The target was ribosomal RNA large subunit methyltransferase H from Alphaproteobacteria.

Target sequence: MNLTLAAIGRLKSQEPEHILTLDWMGRADAMGKPLGFKSVRLMEVDPRLREPDRDKEAAALLAAIEPGSFIIALDERGDTPGSVRFANRLAALRDQGTRQVVLVIGGPDGHGEALKRAAHQSLAFGSWTWPHKLVRAMAAEQIYRAIAILSGTPYHRV

Starting minibinder: MSIKELPEEVRNKIKFIFMKKFDKFLEDLDKELKKAGLTLEEIDEILNKQREEVAKEYKRLFG

All structures and binding outcomes here were predicted by computation, and none was measured.

## Mutant 1

Changing the binder's Lys15 to Arg in helix 1, with Asp44 to Leu and Leu47 to Phe in helix 2, was predicted to be very harmful. Arg15 kept the salt bridge to target Glu17, and Phe47 still lay against target Arg145. Leu44, however, could not make the aspartate's hydrogen bonds to target Ser83. The binder shifted, and its Asp30 lost a salt bridge to Arg145. No single mutation could be blamed, and the starting design remained the parent.

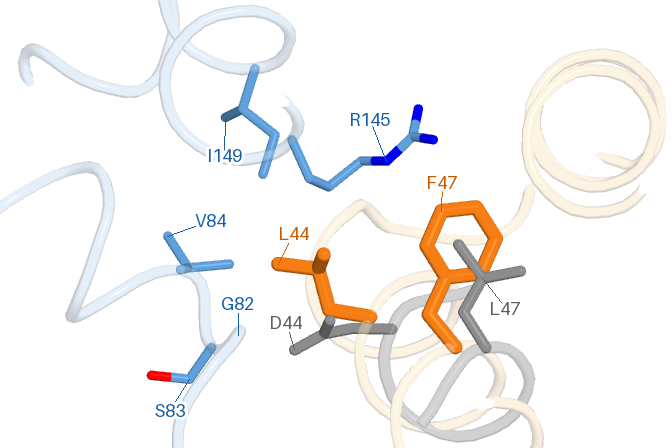
Asp44 to Leu and Leu47 to Phe near Ser83, Val84 and Arg145, with old side chains gray, new ones orange and target residues blue. The close-ups each come from a single predicted structure, whose polar contacts are dashed; some don't hold up in repeat predictions, and the text doesn't count them.

## Mutant 2

With Met19 to Val in helix 1, predicted affinity decreased sharply. Methionine had spanned target Pro16, Glu17 and Leu20, whereas valine reached only Leu20. The short, branched side chain probably covered too little of this surface.

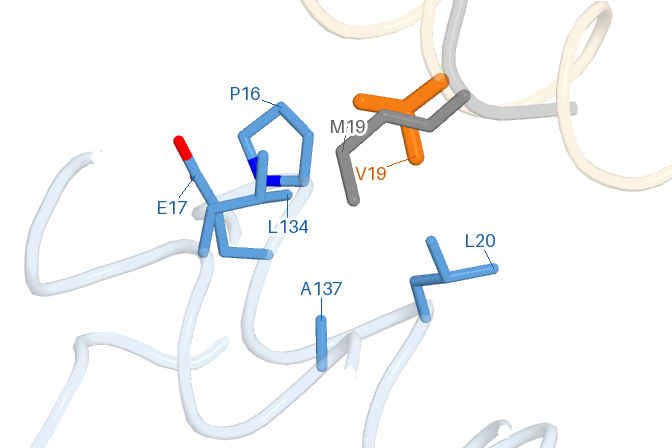
Met19 to Val beside target Pro16, Glu17 and Leu20.

## Mutant 3

Phe16 to Tyr, also in helix 1, was predicted to be helpful. Tyrosine preserved the ring's packing against target Pro16 and Leu20 and extended it to Ile19. Its hydroxyl showed no hydrogen bond to the target, so broader coverage seemed the likelier benefit. This mutant became the parent.

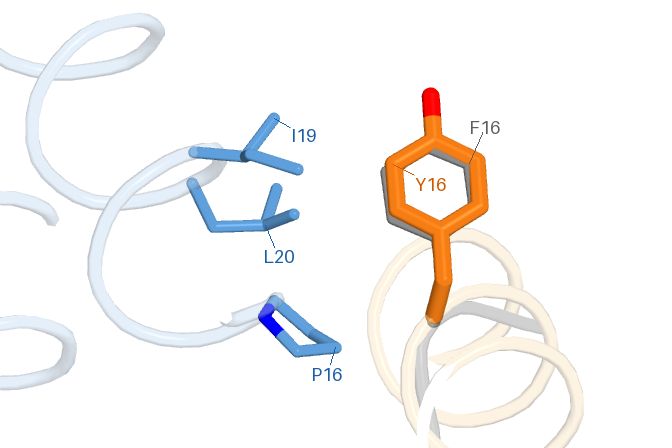
Phe16 to Tyr beside target Pro16, Ile19 and Leu20.

## Mutant 4

A mutant combining Asp44 to Glu, Asn48 to Ala and Tyr58 to Val in helix 2 was far inferior by the score, and could not be placed reliably on the target. In the parent, Asn48 only grazed target Gln142, but Asp44 bonded to target Ser83, while Tyr58 hydrogen-bonded to target Glu17 and rested on Pro131 and Leu134. Lengthening the acid or removing the ring could each have been costly.

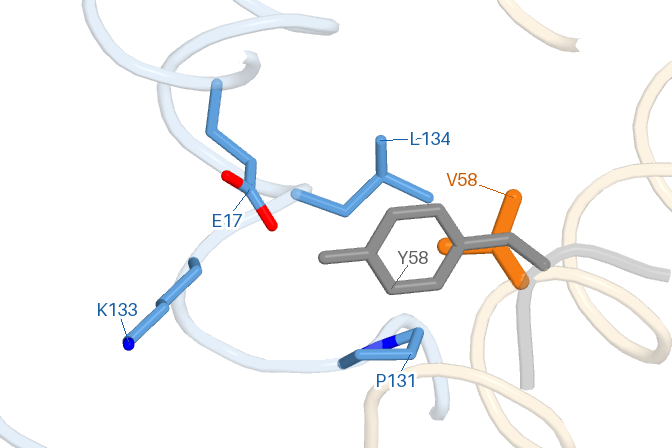
Tyr58 to Val, overlaid on the parent's pose, near target Glu17, Pro131 and Leu134.

## Mutant 5

Met19 to Glu was predicted to be strongly harmful, and no dependable binding arrangement emerged. In the parent's pose, the mutation would have put a negative charge against nonpolar target Leu20 and near acidic Glu17. Together with the valine result, this suggested a need for both length and nonpolar character.

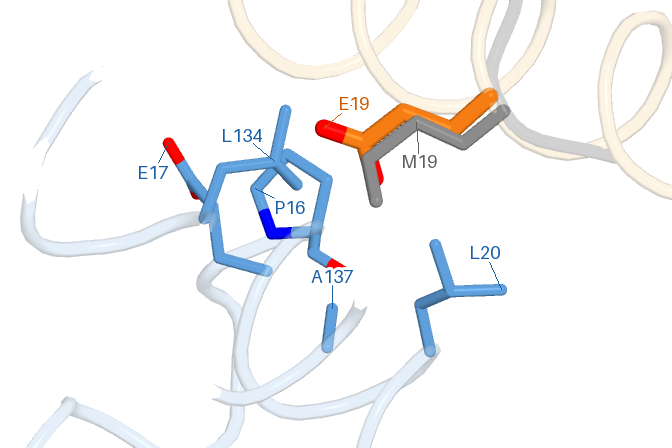
Met19 to Glu near target Pro16, Glu17 and Leu20.

## Mutant 6

Predicted affinity fell steeply with Asp44 to Asn alone, leaving the binder's position uncertain. Aspartate had hydrogen-bonded to target Ser83, including its backbone. Asparagine is similar in size, but is neutral and swaps an accepting oxygen for a donating amide group. The site therefore appeared to favor a short carboxylate.

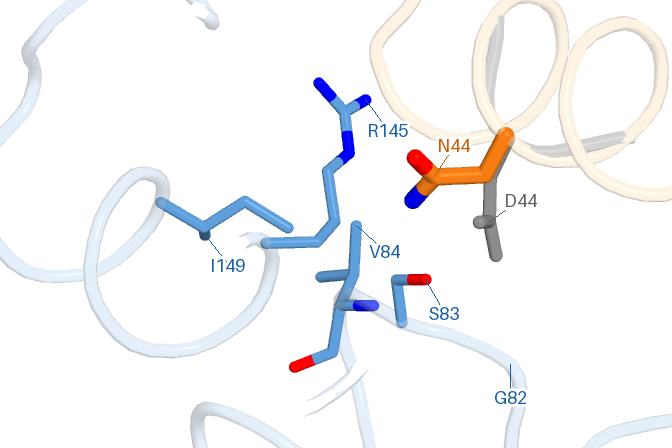
Asp44 to Asn, overlaid on the parent's pose, near target Gly82, Ser83 and Val84.

## Mutant 7

Asn12 to His and Asp30 to Ile in helix 1, together with Arg51 to Glu in helix 2, made a mutant far inferior by the score. His12 still touched target Pro16, but Ile30 gave up the salt bridge to target Arg145. Glu51 paired with that arginine instead, yet faced like-charged target Glu141, formerly the partner of Arg51, and lost the packing on Met138 and Gln142. The exchange looked unfavorable, although the mutations were not tested separately.

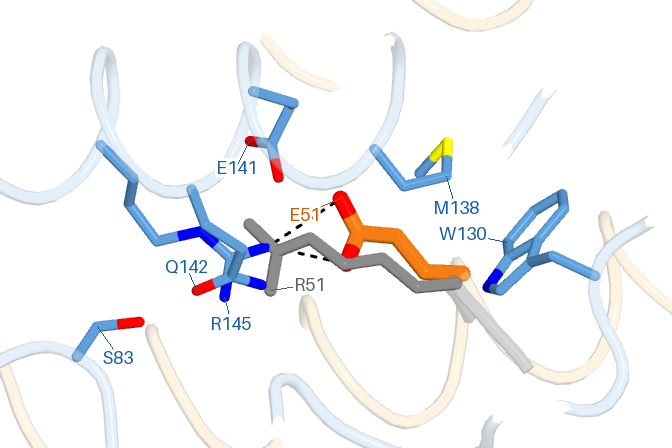
Arg51 to Glu among target Met138, Glu141, Gln142 and Arg145.

## Mutant 8

Glu52 to Pro in helix 2 greatly decreased predicted affinity, and no credible complex was obtained. The glutamate had hydrogen-bonded to target Trp130 and the backbone of Ser127. Proline could supply neither bond and may also have distorted the helix.

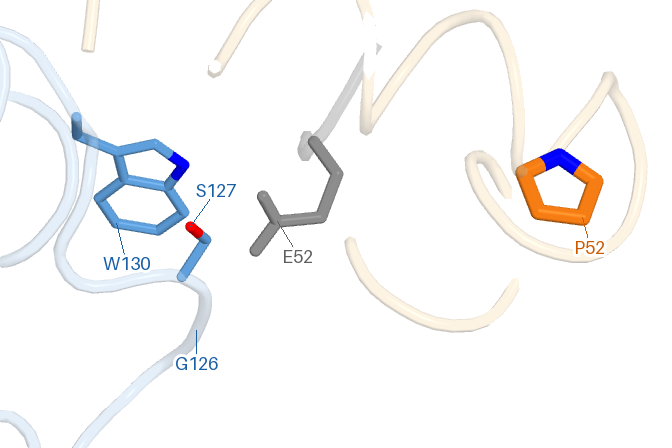
Glu52 to Pro, overlaid on the parent's pose, near target Ser127 and Trp130.

## Mutant 9

Phe22 to Trp and Glu27 to Asp in helix 1, combined with Asp44 to Asn, were predicted to be very harmful. The binder found no settled position. Its Phe22 had rested on target Met138, while its Glu27 had no lasting partner. Since Asp44 to Asn had produced the same result alone, little could be learned about the other mutations.

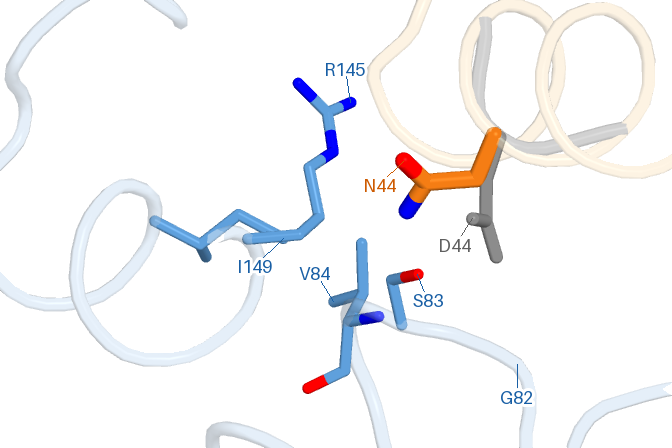
Asp44 to Asn, overlaid on the parent's pose, near target Ser83, Val84 and Arg145.

## Mutant 10

Predicted affinity decreased with Lys15 to Glu, though less drastically. Packing on target Pro16 survived, but the salt bridge to target Glu17 gave way to neighboring negative charges, which probably repelled each other. The binder's Asp30 also lost its pairing with target Arg145.

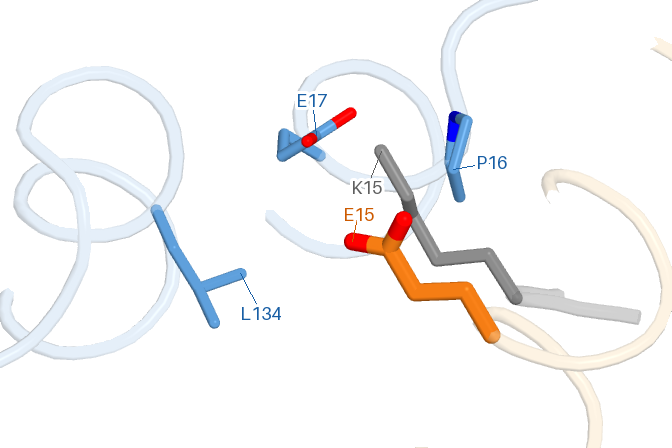
Lys15 to Glu beside target Pro16 and Glu17.

## Mutant 11

The combination of Asp23 to Gln in helix 1 with Asp44 to Tyr and Tyr58 to Ile was far inferior by the score and gave no trustworthy pose. The binder's Asp23 had hydrogen-bonded to target Trp24 and paired with target Arg27. With the aspartate at 44 and the ring at 58 also removed, the loss could not be assigned to position 23.

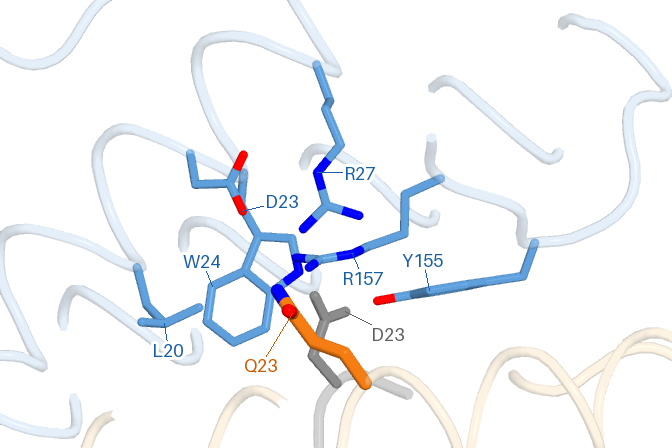
Binder Asp23 to Gln, overlaid on the parent's pose, near target Asp23, Trp24 and Arg27.

## Mutant 12

Leu40 to Met in helix 2 was predicted to be severely harmful. Leucine had only brushed target Val84, methionine made no stable contact, and the binder shifted. So marginal a contact did not explain so large a loss.

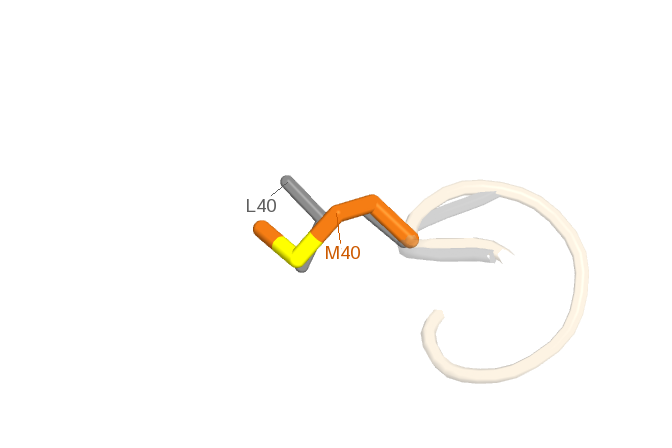
Leu40 to Met, with the old binder overlaid on the new pose and no target residue close enough to draw.

## Mutant 13

Glu27 to Phe was predicted to be harmless, with no real gain either. Where glutamate had lacked a steady partner, the ring packed against target Tyr155 and His156 in a loop. The position evidently had room for an aromatic group, but the mutation was not carried forward.

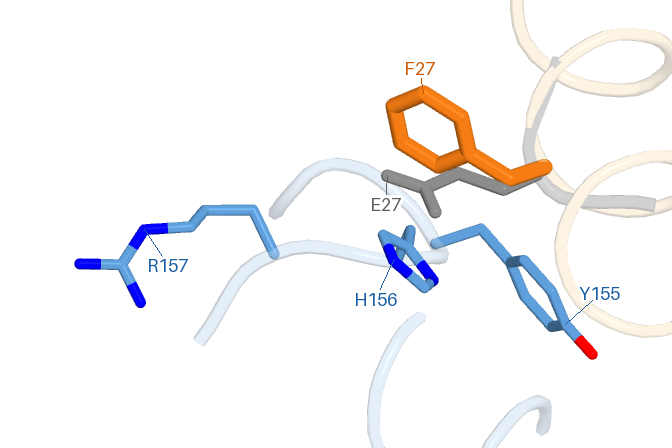
Glu27 to Phe beside target Tyr155 and His156.

## Mutant 14

With Asp23 to Ile and Leu26 to Ile in helix 1, plus Arg51 to Leu, predicted affinity dropped sharply. Ile23 packed on target Leu20 and Trp24 but surrendered the aspartate's polar bonds. Ile26 scarcely reached target Glu141, and Leu51 kept contact with target Met138 while losing the salt bridge to Glu141. New hydrogen bonds from binder Asn48 to target Gln142 and Arg145 apparently did not offset the combined losses.

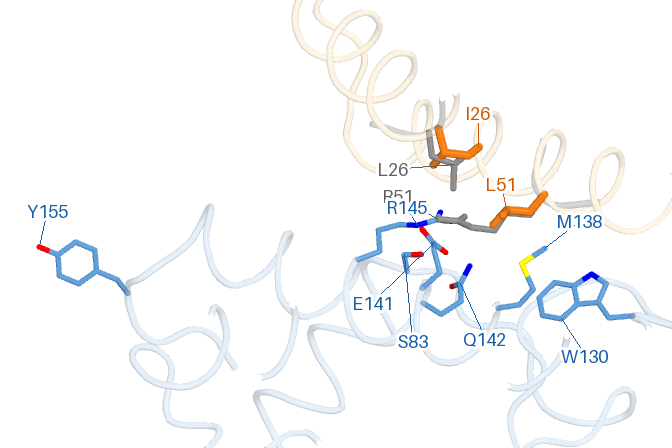
Arg51 to Leu and Leu26 to Ile near target Met138, Glu141 and Arg145.

## Mutant 15

Tyr16 to Ile gave a mutant much inferior by the score. Isoleucine retained contact with target Pro16 but lost Ile19 and Leu20. Being nonpolar seemed insufficient here without the reach of a ring.

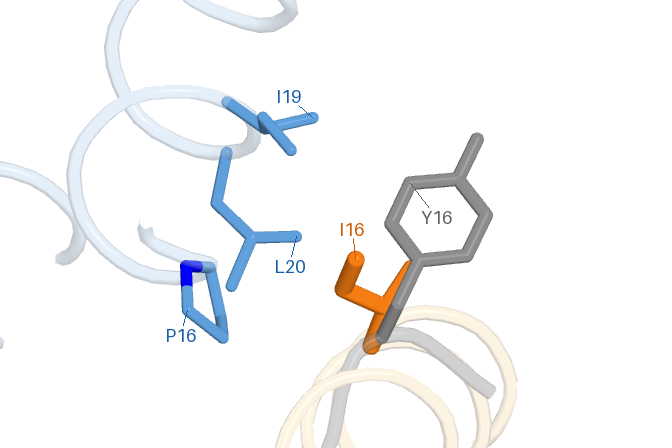
Tyr16 to Ile beside target Pro16, Ile19 and Leu20.

## Mutant 16

Predicted affinity increased with Asp23 to Phe. The binder's aspartate had bonded to target Trp24 and Arg27, but had also sat close to the target's own Asp23. Phenylalanine removed that like-charge pairing and packed across target Leu20, Trp24, Met138 and Glu141, reaching further than isoleucine had. The added packing plausibly outweighed the lost polar bonds, and this mutant became the parent.

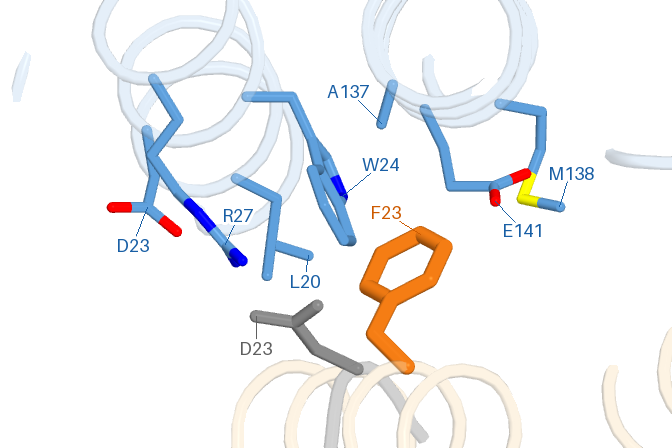
Binder Asp23 to Phe among target Leu20, Trp24, Met138 and Glu141.

## Mutant 17

Glu27 to Trp, with Leu40 to Asp and Gln50 to Glu in helix 2, was predicted to be helpful. In the new parent, binder Glu27 had touched target Trp24 and paired with target Arg27. Tryptophan gave up that salt bridge but packed against target Trp24, Tyr144, Arg145, His156 and Val158, and hydrogen-bonded to Glu141. Asp40 touched target Val84 as leucine had, and position 50 stayed without a steady partner. The tryptophan was the most plausible contributor, but it was never tested alone and the pose also shifted. All three mutations were kept.

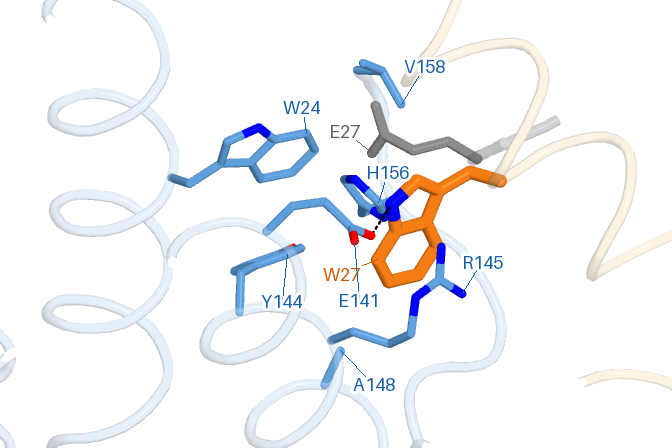
Glu27 to Trp among target Trp24, Glu141, Tyr144, Arg145, His156 and Val158.

## What the predictions favored

The best design carried Phe16 to Tyr, Asp23 to Phe, Glu27 to Trp, Leu40 to Asp and Gln50 to Glu. It was far superior to the start by the score, with a confidently modelled interface.

Final minibinder: MSIKELPEEVRNKIKYIFMKKFFKFLWDLDKELKKAGLTDEEIDEILNKEREEVAKEYKRLFG

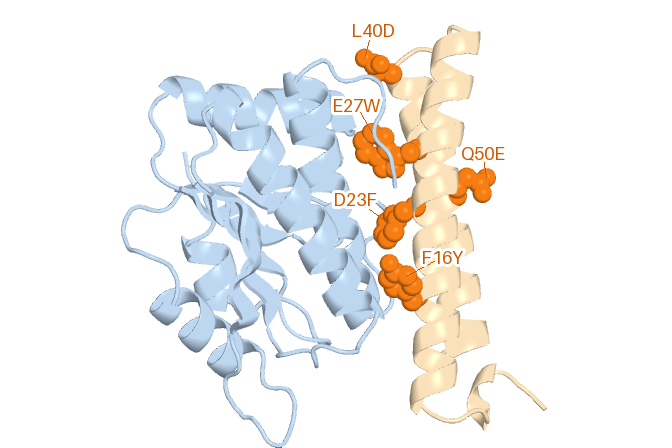
The final complex, with the target pale blue, the binder pale orange and side chains that differ from the start as orange spheres.

On helix 1, the predictions favored broad packing: tyrosine at 16 over target Pro16, Ile19 and Leu20, methionine at 19 against Leu20, and phenylalanine at 23 against Trp24 and Met138. Less certainly, they favored tryptophan at 27 reaching target Tyr144 and His156.

Around this packing, they favored a positive charge at 15 for target Glu17, aspartate at 44 for Ser83 and glutamate at 52 for Ser127 and Trp130. Binder Asp30, Arg51 and Tyr58, bonded to target Arg145, Glu141 and Glu17 respectively, also appeared worth keeping, although they were changed only in combinations.

The mutations to avoid were small branched side chains at 16 or 19, acids at 15 or 19, methionine at 40, proline at 52 and even the closely related amide at 44.